Client: The target is a Rieske domain-containing protein from Alphaproteobacteria: MAWHAVAKAEDVAEGTVRAASAAGIMLALYRIDGAFYATSDVCTHAFALLSDGYLDGDCIECPIHQALFHVPTGEVRSEPASVPLKTYPIRLEGDTLMVEIAED

The starting binder is a 94-residue minibinder: SRNILKSQMSFMKRYKGITKDDVKMFKDELDEFFEEIEKNKSDREEIEEVLKEAKELLKEAEKMVNDPEYNKEVAEEMVKEVEKFIEKLEKLLQ

In silico complex, binder last:
């Protein structure tokens, strides 16, 4: 388990999603009501990245088939998705967002 | 959706670990999009716009074939699928 710097907090605007990566993992970073979240950027349903999708409240919509996932938990909120997103612990250290990546 | 090809291009540019299963999803998404174009009886201008975007996608897939970070066989299969999609669009314009 290790914490990785992934972005500056100022670069993840409220109500937005941004692509990042750490430890060979493609990540999506979110700012929702002042809190930060991280999930896999790879949609579990389609050949698509969630950072290209549409954030609606605390759910991210996949850009291809409009599948919805709850960002804080990764839970599926609509068809056609059926597999939840992987979520990652995230914290702010100074002005830098840190994400914890587990080893296999 | 209207951003399918751009979303696929974004994925291709950023995800070096594309697998055979990913290519199957890619193909299925192109086939579904073509069926949508036929079902909605898209006009010539709309089809020409999609064709332009498909040619950009083809260029991106061809870059993957020449990029050693990608699996060459996977990249070549993606080129074939985009070429098939382009051929179908061109037939609609004839």
């Amino acid at each position: 388990m290790a914490w990785h710097a992934v972005a500056k907090a100022e670069d993840v605007a409220e109500g937005t999603v941004r692509a990042a990566s750490a430890a060979g993992i493609m990540l999506a970073l979110y700012r929702i009501d002042g809190a930060f979240y991280a999930t896999s950027d790879v949609c579990t349903h389609a050949f698509a990245l969630l950072s290209d999708g549409y954030l609606d409240g605390d759910c991210i919509e996949c850009p291809i088939h409009q599948a919805l996932f709850h960002v804080p938990t990764g839970e599926v909120r609509s068809e056609p998705a059926s597999v939840p997103l992987k979520t990652y612990p995230i914290r702010l250290e100074g002005d830098t967002l840190m994400v914890e990546i587990a080893e296999d | 959706s209207r951003n399918i090809l751009k979303s696929q291009m974004s994925f291709m540019k950023r995800y070096k670990g594309i697998t055979k299963d990913d290519v199957k999803m890619f193909k299925d998404e192109l086939d579904e999009f073509f069926e949508e174009i036929e079902k909605n009886k898209s006009d010539r201008e709309e089809i020409e716009e999609v064709l332009k975007e498909a040619k950009e996608l083809l260029k991106e897939a061809e870059k993957m074939v020449n990029d050693p970070e990608y699996n060459k066989e996977v990249a070549e299969e993606m080129v074939k699928e985009v070429e098939k999609f382009i051929e179908k669009l061109e037939k609609l314009l004839q």

Where do they meet?

Consultant: Mainly along the target's loops from Asp41 to Leu49 and Pro63 to His65, with Asp52 nearby. The binder's first two helices and their connecting loop surround target Phe47. Every structure and every verdict on binding here is computed, not measured.

Client: What does E29D do? Binder Glu29 rests against target Ala46, Phe47 and Ile64 and hydrogen-bonds to the Phe47 backbone.

Consultant: It is predicted to be beneficial and becomes the incumbent, the best design so far, on which further edits are made. Asp29 keeps the hydrogen bond and the Ala46 contact. Its shorter side chain may hold that bond with less strain.

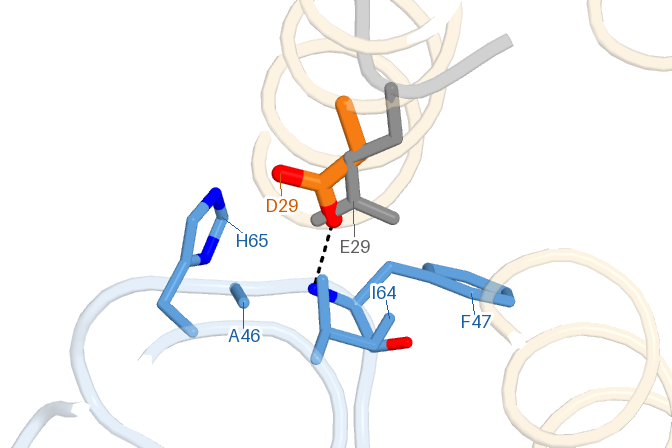
E29D near target Ala46, Phe47, Ile64 and His65, with the old side chain gray, the new one orange and target residues blue. In every panel, a dashed line is a polar contact in that particular model; the text goes by what most predictions agree on, which may be fewer bonds.

Client: And I18Y? Ile18, in the binder's connecting loop, touches target Phe47.

Consultant: This mutant is predicted to be strongly deleterious. Tyr18 finds no stable partner, and binder Gln8 and Met12 also lose Phe47. The bulky ring probably fits poorly and shifts the binder.

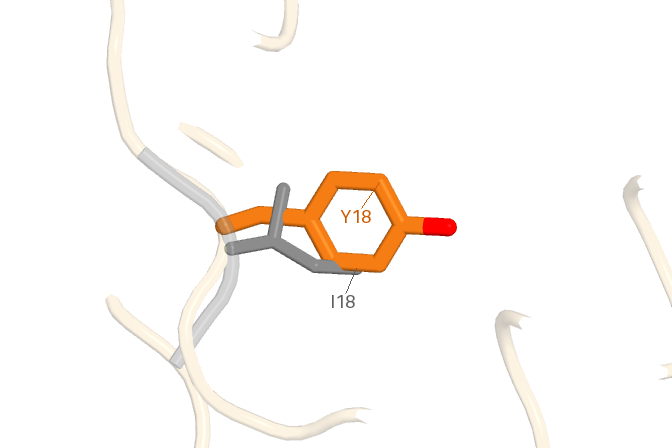
I18Y, with the old binder overlaid on the new pose and no target residue near enough to draw.

Client: What about E32Q, where binder Glu32 hydrogen-bonds to target His65?

Consultant: The prediction is neutral, so Glu32 stays. Glutamine also makes the bond and leans on His65, suggesting the charge is dispensable.

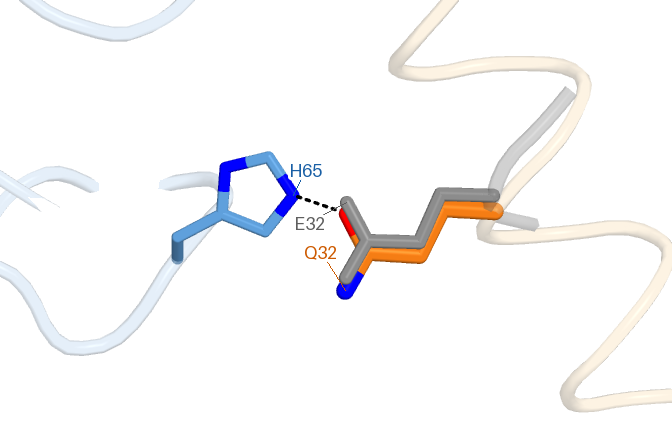
E32Q beside target His65.

Client: Suppose Q8I and D22H come together. Binder Gln8 and Asp22 both border target Phe47.

Consultant: The pair is predicted to be beneficial, and both edits join the incumbent. Both new residues touch Phe47, while binder Met25 gains Phe47 and Asp29 gains target Ile64. Less polar surroundings plausibly suit the aromatic ring, though neither edit can be credited alone.

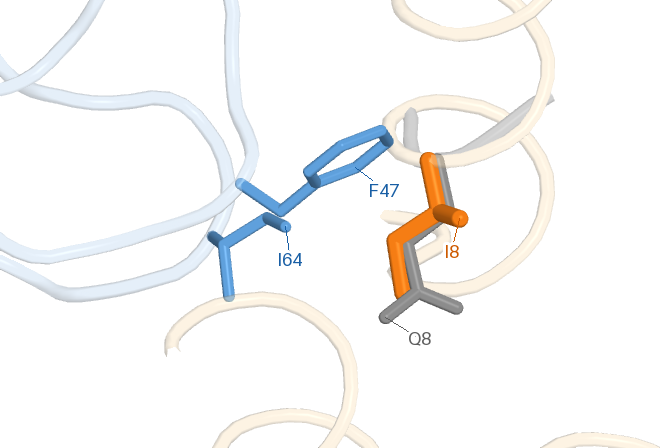
Q8I with target Phe47 and Ile64.

Client: And R2K? Here binder Arg2 lies against target Tyr54 and Pro63 and forms a salt bridge with Glu61.

Consultant: It is predicted to be neutral and is not kept. Lys2 holds no lasting contact, so those interactions seem to add little.

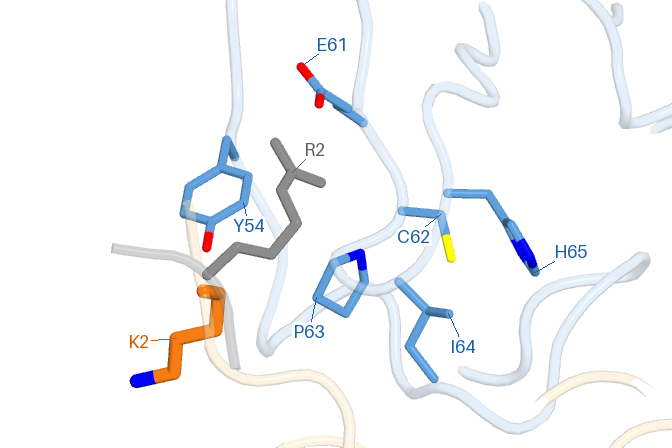
R2K near target Tyr54, Glu61, Pro63 and Ile64.

Client: What if D29E restores glutamate? Binder Asp29 now touches target Ala46 and Ile64 and bonds to the Phe47 backbone.

Consultant: The reversal is predicted to be strongly deleterious. Glu29 keeps Ala46 but loses Ile64 and bonds to target His65 instead of the backbone. The extra carbon seems to carry the carboxylate past its best position.

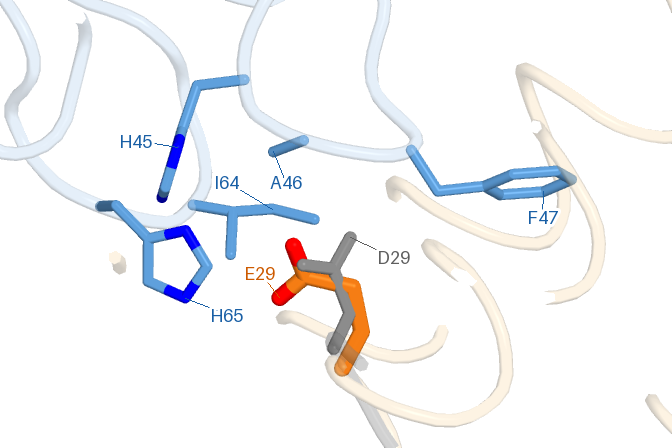
D29E among target Ala46, Phe47, Ile64 and His65.

Client: How does F11M fare? Binder Phe11 sits against target Val42, Phe47, Ala48 and Leu49.

Consultant: Methionine is predicted to be beneficial, giving a new incumbent. It gives up Val42 but keeps the others. A flexible hydrophobic chain may fit this loop better than a rigid ring.

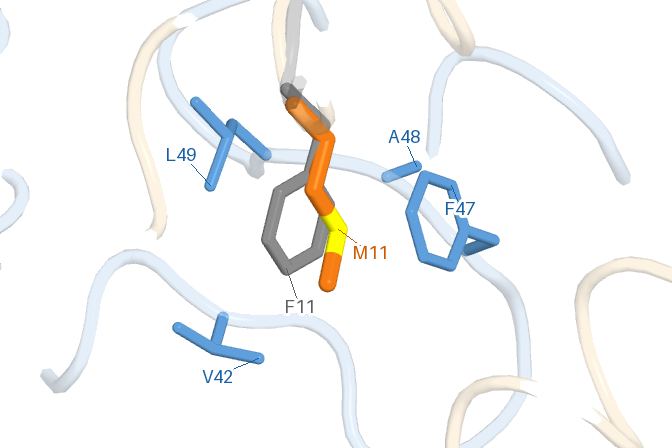
F11M with target Val42, Phe47, Ala48 and Leu49.

Client: Take Y15F with D29S. Binder Tyr15 contacts target Met26 and Val42, and Asp29 has Ala46, Ile64 and its backbone bond.

Consultant: Together they are predicted to be deleterious. Phe15 keeps both partners, while Ser29 retains only the bond. Serine may be too small, but the missing tyrosine hydroxyl could also matter.

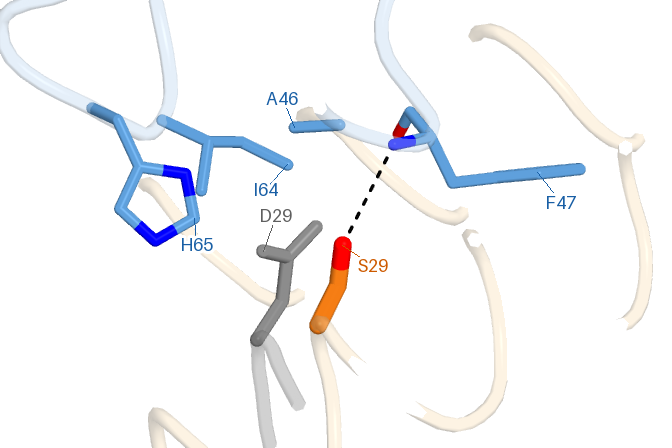
D29S near target Ala46, Phe47, Ile64 and His65.

Client: And I8V with I18V? Both binder isoleucines touch target Phe47, and Ile8 now reaches Ile64 too.

Consultant: The predicted effect is deleterious. Both valines still meet Phe47, but Val8 falls short of Ile64. Trimming probably loosens the packing, though either edit could be responsible.

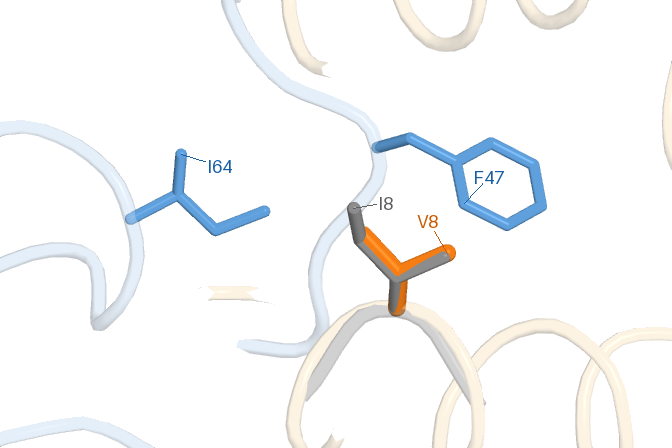
I8V with target Phe47 and Ile64.

Client: What of I4M, where binder Ile4 leans on target Ile64?

Consultant: It is predicted to be neutral, leaving Ile4 in place. Methionine makes the same contact, so either hydrophobic shape seems to serve.

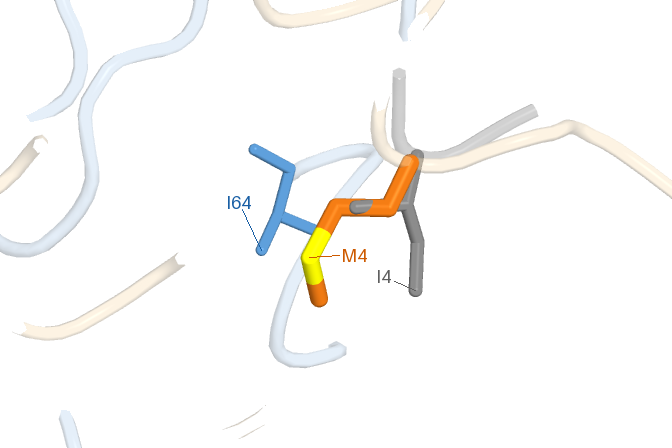
I4M beside target Ile64.

Client: Binder Phe26 contacts target Phe47. What happens with F26L?

Consultant: The mutant is predicted to be neutral and is set aside. Leucine still meets Phe47, suggesting that an aromatic partner is optional here.

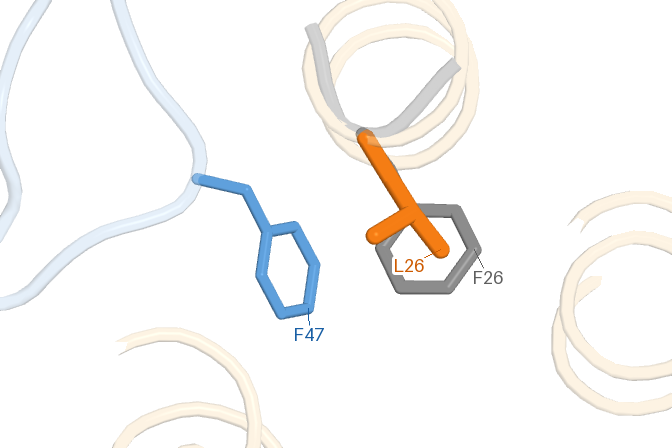
F26L beside target Phe47.

Client: Consider S7Y with Y15E. Binder Ser7 lies by target Pro63 and Ile64, and Tyr15 by Met26 and Val42.

Consultant: This combination is predicted to be strongly deleterious. Tyr7 adds contacts with target Ala48 and Asp52, and hydrogen bonds to Asp52 and the Leu49 backbone. Glu15, however, only grazes Met26, and binder Ile8 loses Ile64. A charge replacing the ring on that hydrophobic patch may be the cost, but the edits are not separated.

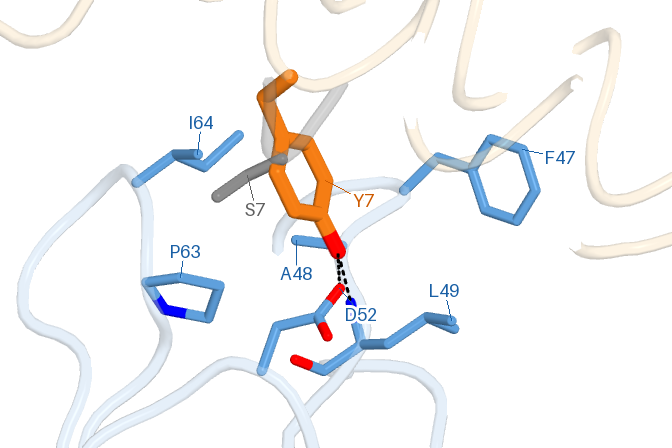
S7Y among target Ala48, Leu49, Asp52, Pro63 and Ile64.

Client: And R14K with E32M? Binder Arg14 touches target Leu49 and forms salt bridges with Asp41 and Asp52, while Glu32 touches and bonds to His65.

Consultant: The pair is predicted to be neutral, so the incumbent stands. Lys14 still touches Leu49 and Met32 still touches His65, but the salt bridges and hydrogen bond vanish. They may contribute little, unless the edits offset each other.

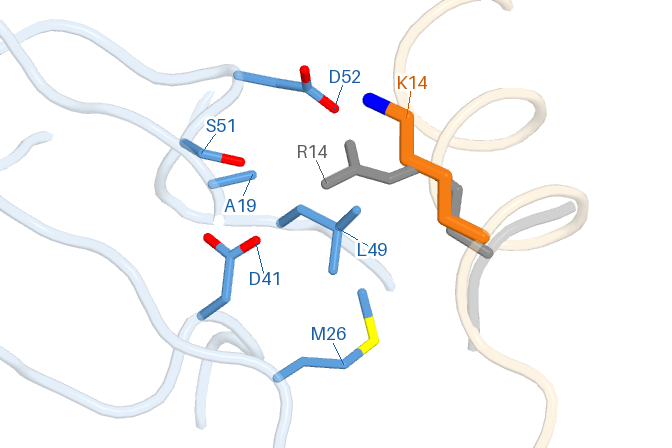
R14K near target Asp41, Leu49, Ser51 and Asp52.

Client: What about D29I, replacing the binder aspartate that touches target Ala46 and Ile64 and bonds to the Phe47 backbone?

Consultant: Isoleucine is predicted to be deleterious. It touches all three, but its side chain cannot hydrogen-bond, and binder Ile8 and Met25 each lose a contact. Hydrophobic packing apparently cannot replace a well-placed polar group.

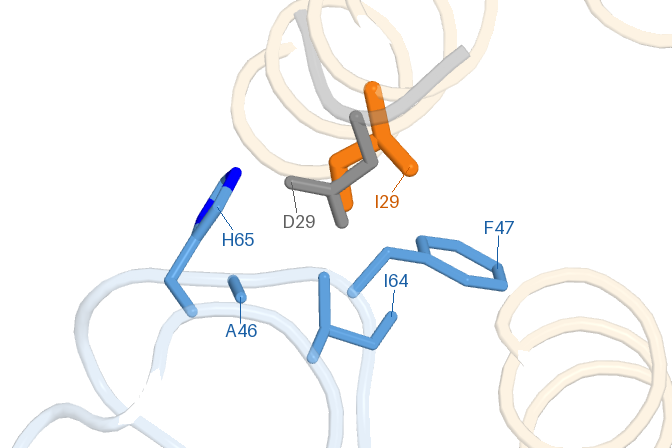
D29I among target Ala46, Phe47, Ile64 and His65.

Client: And H22L, with binder His22 against target Phe47?

Consultant: That edit is predicted to be neutral, and His22 remains. Leucine keeps the contact, so nothing specific to histidine seems needed.

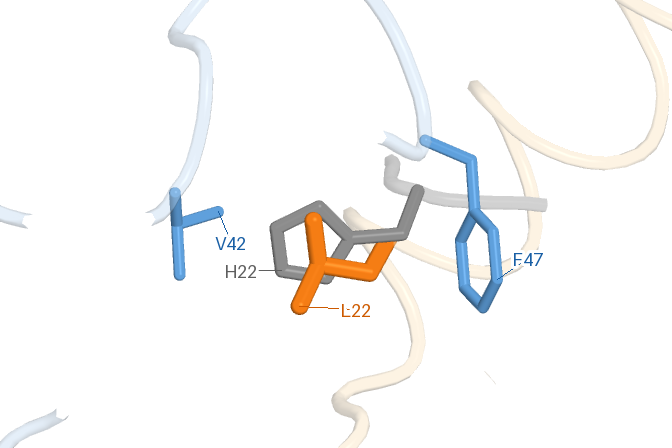
H22L near target Val42 and Phe47.

Client: How about M12F with I18E? Binder Met12 and Ile18 both flank target Phe47.

Consultant: They are predicted to be strongly deleterious. Phe12 still meets Phe47, but Glu18 has no stable contact, and binder Ile8 loses Ile64 while Arg14 loses Asp41. As with Tyr18, losing the isoleucine's packing is a likely cause, though Phe12 may contribute.

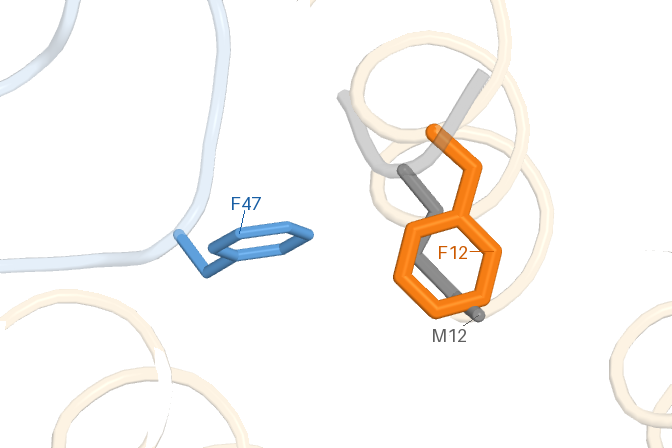
M12F beside target Phe47.

Client: What does S7F do? Binder Ser7 borders target Pro63 and Ile64.

Consultant: It is predicted to be beneficial and enters the incumbent. Phe7 keeps both neighbors and reaches target Asp52, probably covering surface that serine leaves open. So a ring fits here, which suggests the Tyr7 mutant suffered from Glu15 or from the tyrosine's hydroxyl.

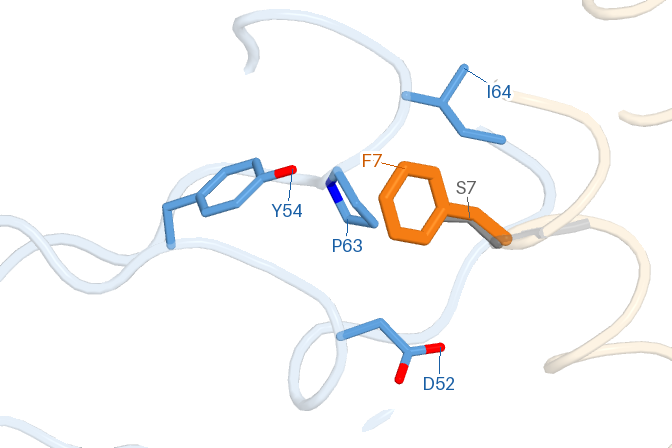
S7F with target Asp52, Tyr54, Pro63 and Ile64.

Client: Which design is best overall?

Consultant: This incumbent, whose predicted binding is far better than the start's, with a confidently modelled interface. It carries S7F, Q8I, F11M, D22H and E29D: SRNILKFIMSMMKRYKGITKDHVKMFKDDLDEFFEEIEKNKSDREEIEEVLKEAKELLKEAEKMVNDPEYNKEVAEEMVKEVEKFIEKLEKLLQ

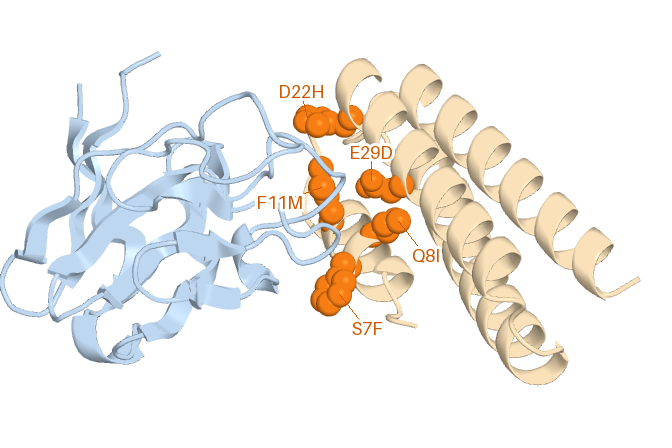
The final complex, with the target pale blue, the binder pale orange and side chains that differ from the start as orange spheres.

Client: So what does this target want from a binder?

Consultant: The predictions favor a largely hydrophobic pocket around target Phe47, built from binder Ile8, Met11, Met12, Ile18, His22, Met25, Phe26 and Met78. They prefer methionine to phenylalanine at 11 and accept leucine at 22 or 26. They also favor phenylalanine at 7 over target Pro63 and Ile64, a short aspartate at 29 bonding to the Phe47 backbone, and keeping Tyr15 against target Met26 and Val42. Binder positions 2, 4, 14 and 32 look more forgiving.

They disfavor glutamate or isoleucine at 29 and tyrosine at 18. On the weaker evidence of paired edits, they also argue against serine at 29, glutamate at 15 or 18, and shortening the isoleucines at 8 and 18.